The target is an HTH araC/xylS-type domain-containing protein from a Gammaproteobacteria bacterium.

Target sequence: MSSIQQLISEVDLTMLSPIQLAQEQGMSRRTLERHLQSKFAVTPLQLQHYARIKNARKILINSKQSLAAIALECGYYDQAHFNNHFKEQTGETPEAYRHRKLDRLKN

Starting nanobody, numbered sequentially along the chain: QVQLQESGGGLVQAGGSLRLSCAASGSTVSDYPVTWYRQAPGKQREWVATMNPAGRTAYASSVEGRFTLSRDNAKNTVYLQMNSLKPEDTAVYYCNLFILLFNYWGQGTQVTVSS

Here is the predicted structure of the unmutated complex.
């Protein structure tokens, strides 16, 4: 079971700022981050990688930004790193993902 | 707690220049992507420009060649230099800092370009 999937479900439902989310849970941002890492048994690097992919999927569907721009906005060094990591994590390139999702929405 | 404060907006004639600032506290701007968005009245928020931690930048086609991002790590501030301003650049400009799963926003700064 991916603890990261559970975290994404909870965060996606609220879409609150970290301060608002921490306030609702009665804790500081640092404490919230520690609890997420502890609860879901993930390293900070793994959480960062997952957050980047989650954010990228959102921007790919909701904007017309170039893949190079999305890569930078999501924290990648460049488009090549973005393409490789996205494919490694999701099984398809960002371009293929965007095309597939936008065709589905048009249909 | 992470806070962002935009400043530097104002009223300017077409062809003029402004420099916007996004000062951060509670986090380091050079560790995460910093993005500028803008929103004109009655329109959806529009992506303007992004700088990643390595200092690489990308710009919306509507502003490329006119707007330039820069960063001052000592002041923990990102700047948006806006040259050759046009009336269609009129909007509230927001900076955004993407940390982990969260996006942090400032309150925005108004830019008004008169013809």
């Amino acid at each position: 079971m991916s603890s990261i999937q559970q975290l994404i479900s909870e965060v996606d439902l609220t879409m609150l700022s970290p301060i608002q989310l921490a306030q609702e849970q009665g804790m500081s941002r640092r404490t919230l981050e520690r609890h997420l890492q502890s609860k879901f048994a993930v390293t900070p690097l793994q959480l960062q990688h997952y957050a980047r992919i989650k954010n990228a999927r959102k921007i790919l569907i909701n904007s017309k930004q170039s893949l190079a721009a999305i890569a930078l906005e999501c924290g990648y060094y460049d488009q090549a790193h973005f393409n490789n990591h996205f494919k490694e994590q999701t099984g398809e390139t960002p371009e293929a993902y965007r095309h597939r999702k936008l065709d589905r929405l048009k249909n | 707690q992470v806070q962002l404060q935009e400043s530097g907006g104002g009223l300017v004639q077409a062809g003029g220049s402004l420099r916007l600032s996004c000062a951060a506290s509670g986090s380091t701007v050079s560790d995460y992507p910093v993005t500028w968005y803008r929103q004109a009245p009655g329109k959806q928020r529009e992506w303007v420009a992004t700088m990643n931690p390595a200092g690489r930048t990308a710009y919306a086609s509507s502003v490329e060649g006119r707007f330039t991002l820069s960063r001052d790590n000592a002041k923990n501030t990102v700047y948006l230099q806006m040259n050759s301003l046009k009336p269609e650049d009129t909007a509230v400009y927001y900076c955004n800092l993407f940390i982990l799963l969260f996006n942090y926003w400032g309150q925005g700064t108004q830019v008004t370009v008169s013809s």

The structures and binding effects described here, however plausible, are computed rather than measured.

What does A54L+F98W do to the starting nanobody, our first baseline? Its Ala54, in CDR2, rests on target Tyr77, and its Phe98, in CDR3, lies against target Ala51, Asn55 and Cys74. The design is predicted to bind far worse. No reliable pose emerges, so crowding by the larger side chains is only a guess.

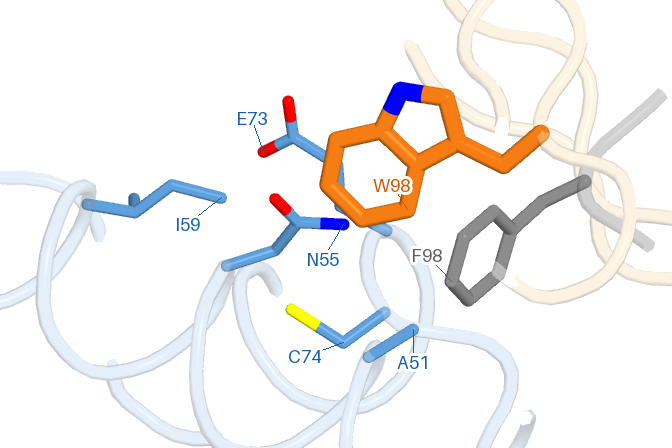
F98W beside target Ala51, Asn55 and Cys74, with the old side chain gray, the new one orange and target residues blue. Each close-up shows one of several predicted models, with close polar atoms joined by dashes; only those that persist from model to model count as bonds in the text.

How does T35R+L101K+F102L fare? Binder Thr35 touches target Glu73, binder Leu101 meets target Leu47 and Ala51, and binder Phe102 grazes target Val11, Leu16 and Ser17. Predicted binding is far worse. The new contacts are uncertain, but lysine may be a poor match for a nonpolar patch.

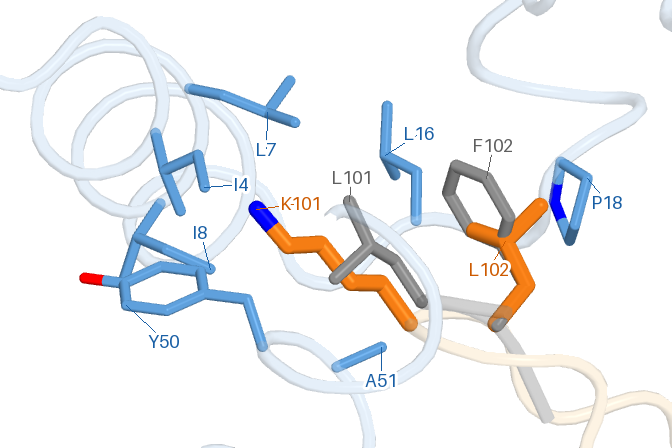
L101K+F102L overlaid on the baseline pose, near target Leu16, Tyr50 and Ala51.

What about T57K+A58V+F102N? Besides replacing Phe102, it alters binder Thr57, which brushes target Leu72, and binder Ala58, which sits on target Ala69. This design is predicted to bind worse, and there is no dependable pose to explain why.

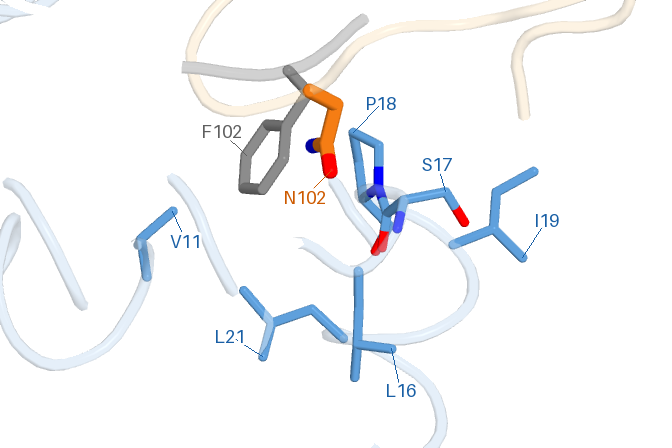
F102N overlaid on the baseline pose, near target Val11, Leu16 and Ser17.

Binder Arg56 lies against target Leu72 and Tyr77 and hydrogen-bonds to the latter's backbone. What follows from R56H+A58T+F98L, which also alters the contacts with target Ala69 and around Cys74? The design is predicted to bind far worse. Its placement is unclear, though histidine may be too short to keep arginine's hydrogen bond.

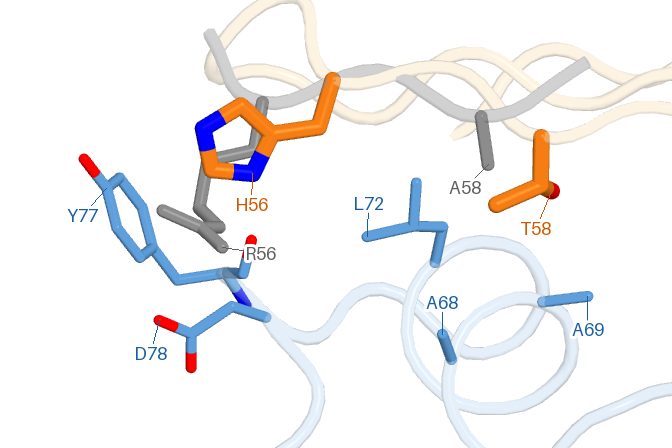
R56H+A58T with target Ala69, Leu72 and Tyr77.

Does T57A+L100S help or hurt? Binder Thr57 has only its light touch on target Leu72, whereas binder Leu100 nestles against target Glu33, Leu47 and Gln48. The prediction is for worse binding. No pose is trustworthy, but a small, polar serine would probably cover less of this surface.

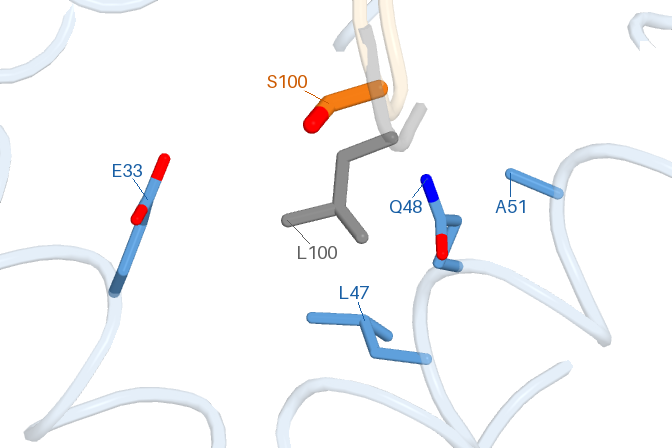
L100S with target Glu33, Leu47 and Gln48.

What happens with A54S+F102L, which alters the binder's contact with target Tyr77 and its glancing approach to target Leu16? It is predicted to bind far worse. Both changes look mild, and without a settled pose the size of the loss is unexplained.

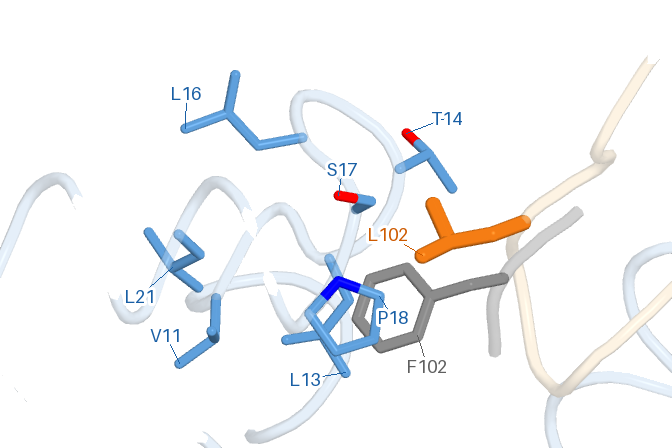
F102L with target Val11, Leu16 and Ser17.

And R56N+T57V+F102W, which replaces two binder residues beside target Leu72 and enlarges the ring near target Leu16? This design is predicted to bind worse. Its contacts cannot be assigned, although asparagine, like histidine, may lack the reach of binder Arg56.

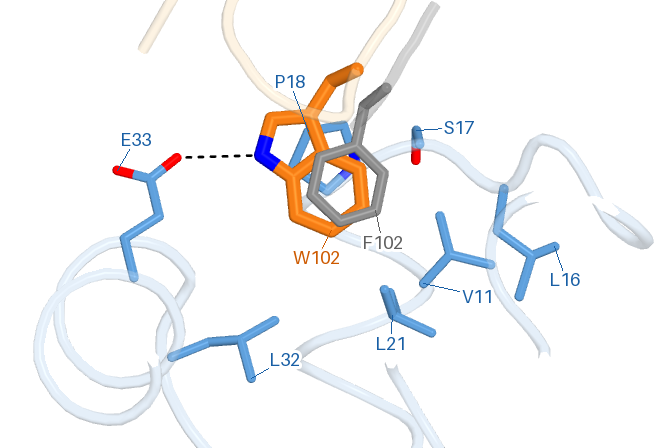
F102W with target Val11, Leu16 and Pro18.

What comes of F98R+I99Y+F102A, all in CDR3? Binder Phe98 touches target Ala51, Asn55 and Cys74, binder Ile99 has no stable partner, and binder Phe102 only skims the surface. The design is predicted to bind far better and becomes the baseline, with all three changes carried forward.

In a shifted pose, binder Arg98 touches target Asn55, forms a salt bridge with target Glu73 and hydrogen-bonds to that glutamate's backbone. Binder Tyr99 lies against target Pro18 and Arg29 and hydrogen-bonds to target Glu33, while binder Ala102 just brushes target Leu16. Nearby, binder Leu100 leaves target Glu33 but gains contact with target Ala51 and a backbone hydrogen bond to target Asn55, and binder Leu101 reaches target Lys54. Pairing with the two glutamates plausibly drives the gain, but no single change can be credited.

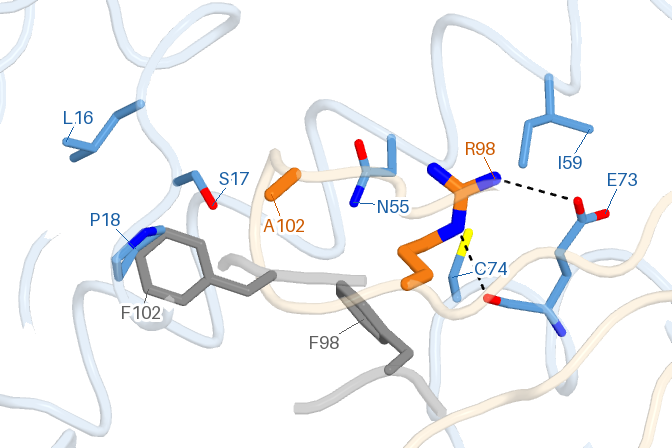
F98R+F102A with target Leu16, Asn55 and Glu73.

How does R98L+L100Q compare with this baseline? It replaces the binder's salt bridge to target Glu73 and its leucine against target Leu47, Gln48 and Ala51. Binding is predicted to be far worse. There is no firm pose, but losing a charge pair while making a nonpolar contact polar could account for it.

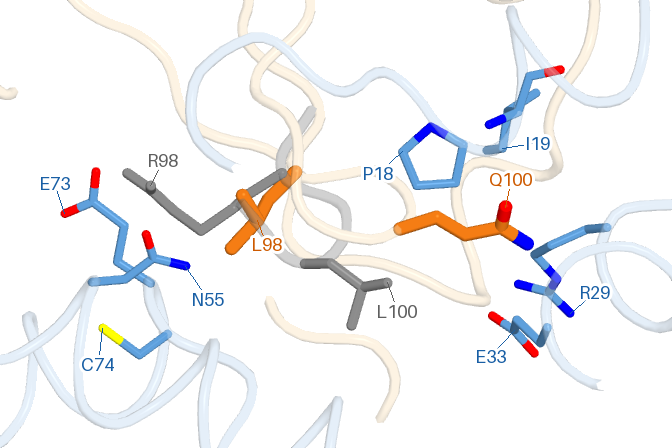
R98L+L100Q overlaid on the baseline pose, near target Glu33, Asn55 and Glu73.

What of A58V+Y99I, given that binder Ala58 touches target Ala69 and binder Tyr99 engages target Pro18, Arg29 and Glu33? The design is predicted to bind worse. Binder Val58 spreads across target Ala68, Ala69 and Leu72, but binder Ile99 only grazes target Ile19. The lost ring and hydrogen bond probably matter more than the added packing, though valine itself may also carry a cost.

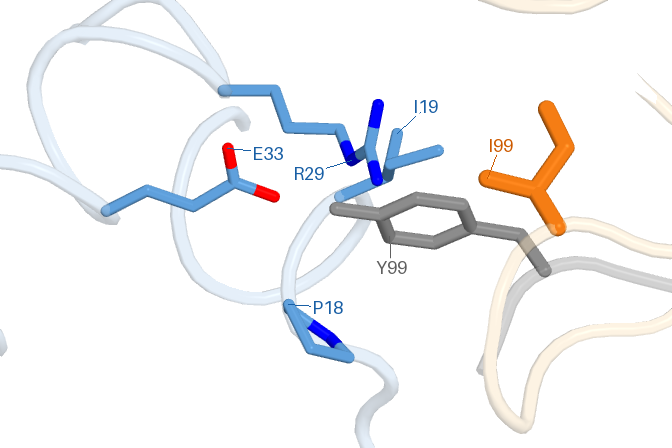
Y99I with target Pro18, Ile19, Arg29 and Glu33.

Binder Pro33, in CDR1, rests on target Glu73 and Gly75, and binder Leu100 on the target helix bearing Leu47. Where does P33V+L100Y lead? It is predicted to bind far worse, with no clear placement. Proline may help shape its loop, and tyrosine may fit poorly where leucine sat.

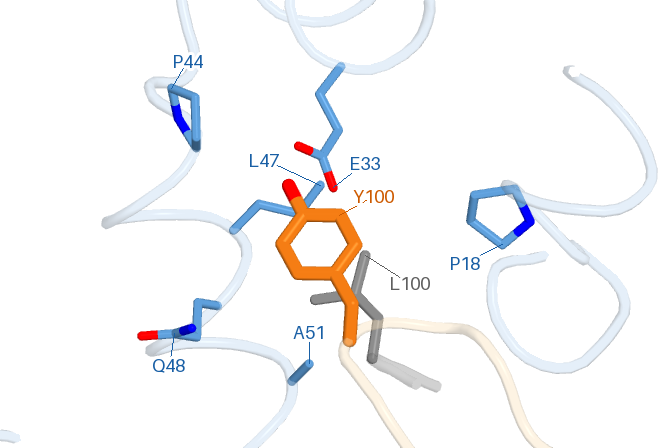
L100Y overlaid on the baseline pose, near target Leu47, Gln48 and Ala51.

What is the effect of T50D+Y104F? Binder Thr50, in CDR2, contacts target Leu72 and Glu73, and binder Tyr104, in CDR3, contacts target Ser17. Far worse binding is predicted. The pose is unresolved, but an aspartate so near target Glu73 could be repelled by it.

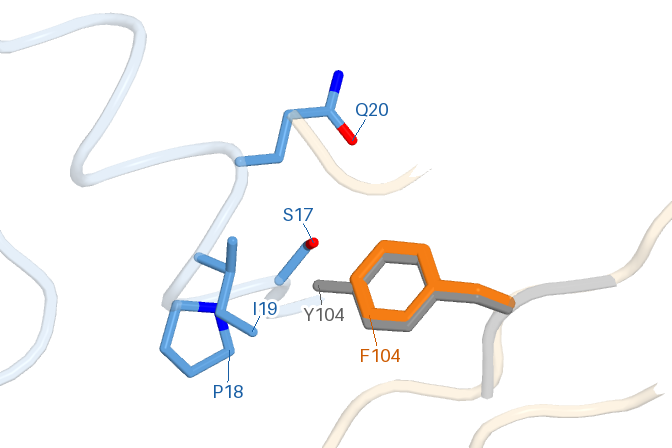
Y104F overlaid on the baseline pose, near target Ser17 and Pro18.

Which way does R56F+Y99F+L101N go? Binder Arg56 and Tyr99 hydrogen-bond to target Tyr77 and Glu33 respectively, and binder Leu101 touches target Leu13, Ala51 and Lys54. The design is predicted to bind far worse. Its contacts are unknown, but phenylalanine side chains cannot make those bonds, and asparagine may replace leucine's packing poorly.

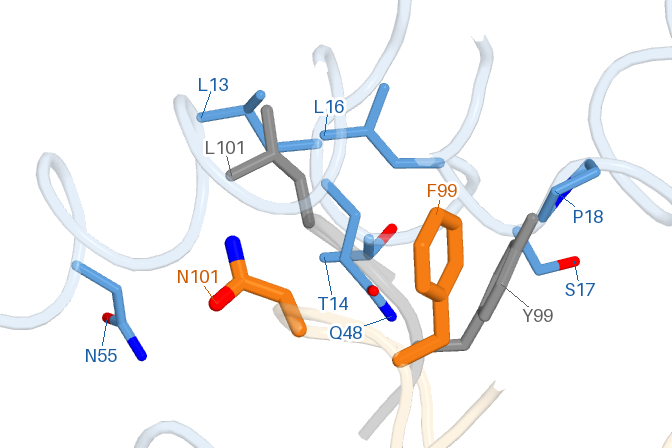
Y99F+L101N with target Leu13, Pro18 and Asn55.

How about Y32S+P33Y+L101Y? Binder Tyr32, in CDR1, hydrogen-bonds to target Arg29, while binder Pro33 and Leu101 sit by target Gly75 and Ala51 respectively. Predicted binding is far worse. No convincing pose is found, and either new tyrosine might be too bulky for its site.

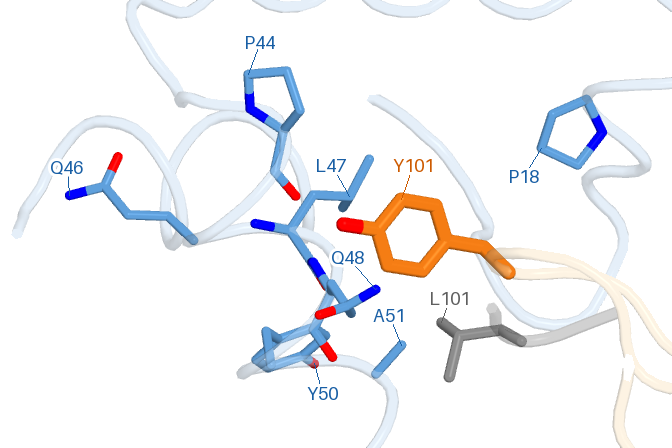
L101Y overlaid on the baseline pose, near target Leu47, Tyr50 and Ala51.

What if L100F+L101Y makes both binder leucines aromatic where they meet the target surface around Ala51? This design is predicted to bind far worse and cannot be placed reliably. Since designs with polar replacements also lose ground, the patch may favor leucine's shape as well as its nonpolar character.

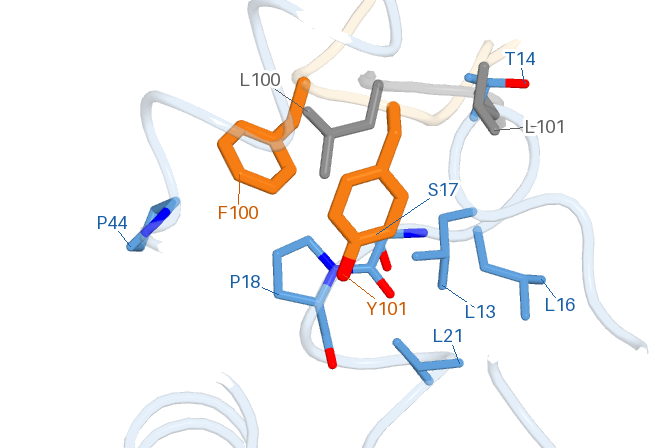
L100F+L101Y with target Leu13, Leu16, Pro18 and Pro44.

What does Y32H+N103Q bring? Binder Tyr32 has its hydrogen bond to target Arg29, and binder Asn103, in CDR3, makes no lasting contact. The design is predicted to bind better, and both changes join the baseline. Neither new residue touches the target steadily, and binder Arg98 keeps its salt bridge but loses its contact with target Asn55 and its bond to the backbone of target Glu73. The contacts do not explain the gain.

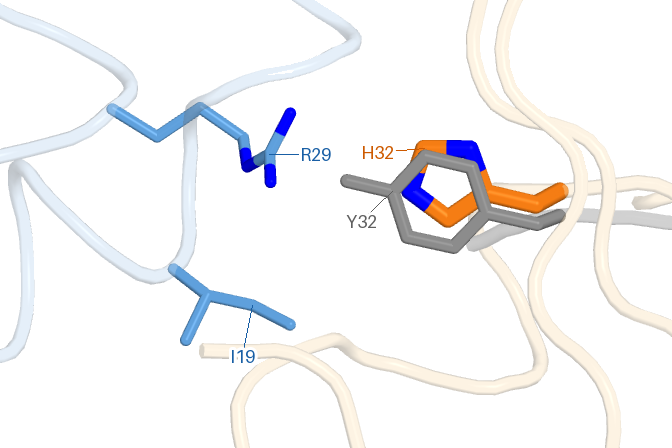
Y32H with target Ile19 and Arg29.

How does H32Y+T57K+R98F turn out? Binder His32 has no steady partner, binder Thr57 skims target Leu72, and binder Arg98 pairs with target Glu73. It is predicted to bind far worse. With no reliable pose, the lost salt bridge is only the likeliest cause, but it agrees with the design containing R98L.

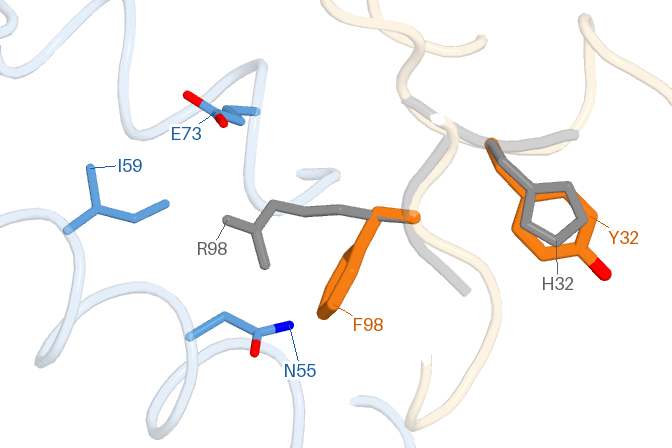
H32Y+R98F overlaid on the baseline pose, near target Asn55, Ile59 and Glu73.

The best design overall carries Y32H+F98R+I99Y+F102A+N103Q. It is predicted to bind far better than the starting nanobody, with moderate confidence in the modelled interface.

Its sequence: QVQLQESGGGLVQAGGSLRLSCAASGSTVSDHPVTWYRQAPGKQREWVATMNPAGRTAYASSVEGRFTLSRDNAKNTVYLQMNSLKPEDTAVYYCNLRYLLAQYWGQGTQVTVSS

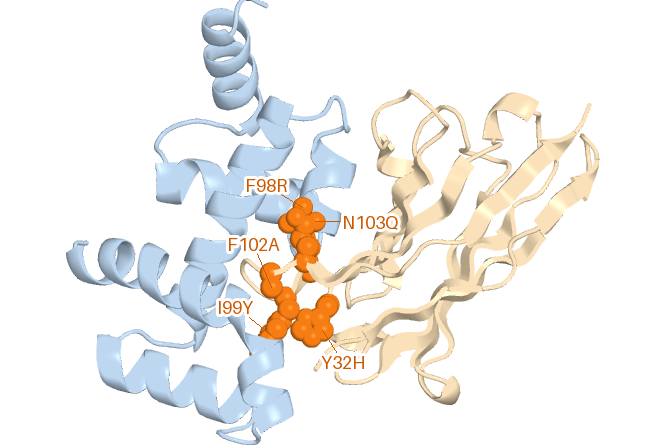
The whole final complex, with the target pale blue, the binder pale orange and side chains that differ from the start as orange spheres.

Against this target, the predictions favor a CDR3 that combines polar pairing with aliphatic packing. That means arginine at binder position 98 for target Glu73, tyrosine at 99 for target Arg29 and Glu33, and leucines at 100 and 101 for the target helix from Leu47 to Lys54. Binder His32, Ala102 and Gln103 accompany predicted gains without a clear role at the interface.

The remaining contacts come from the starting design. Binder Pro33 and Thr50 offer compact side chains beside target Glu73, which also takes a hydrogen bond from framework Tyr37. Framework Trp47 and binder Ala58 cover target Ala69. Binder Ala54 rests on target Tyr77, whose backbone hydrogen-bonds to binder Asn52 and Arg56.

The predictions disfavor binders that lose Arg56, Arg98 or Tyr99, put polar or aromatic residues at 100 or 101, enlarge positions 33, 54 or 58, or place an acid at 50. Every design combines several changes, so each of these preferences remains an inference.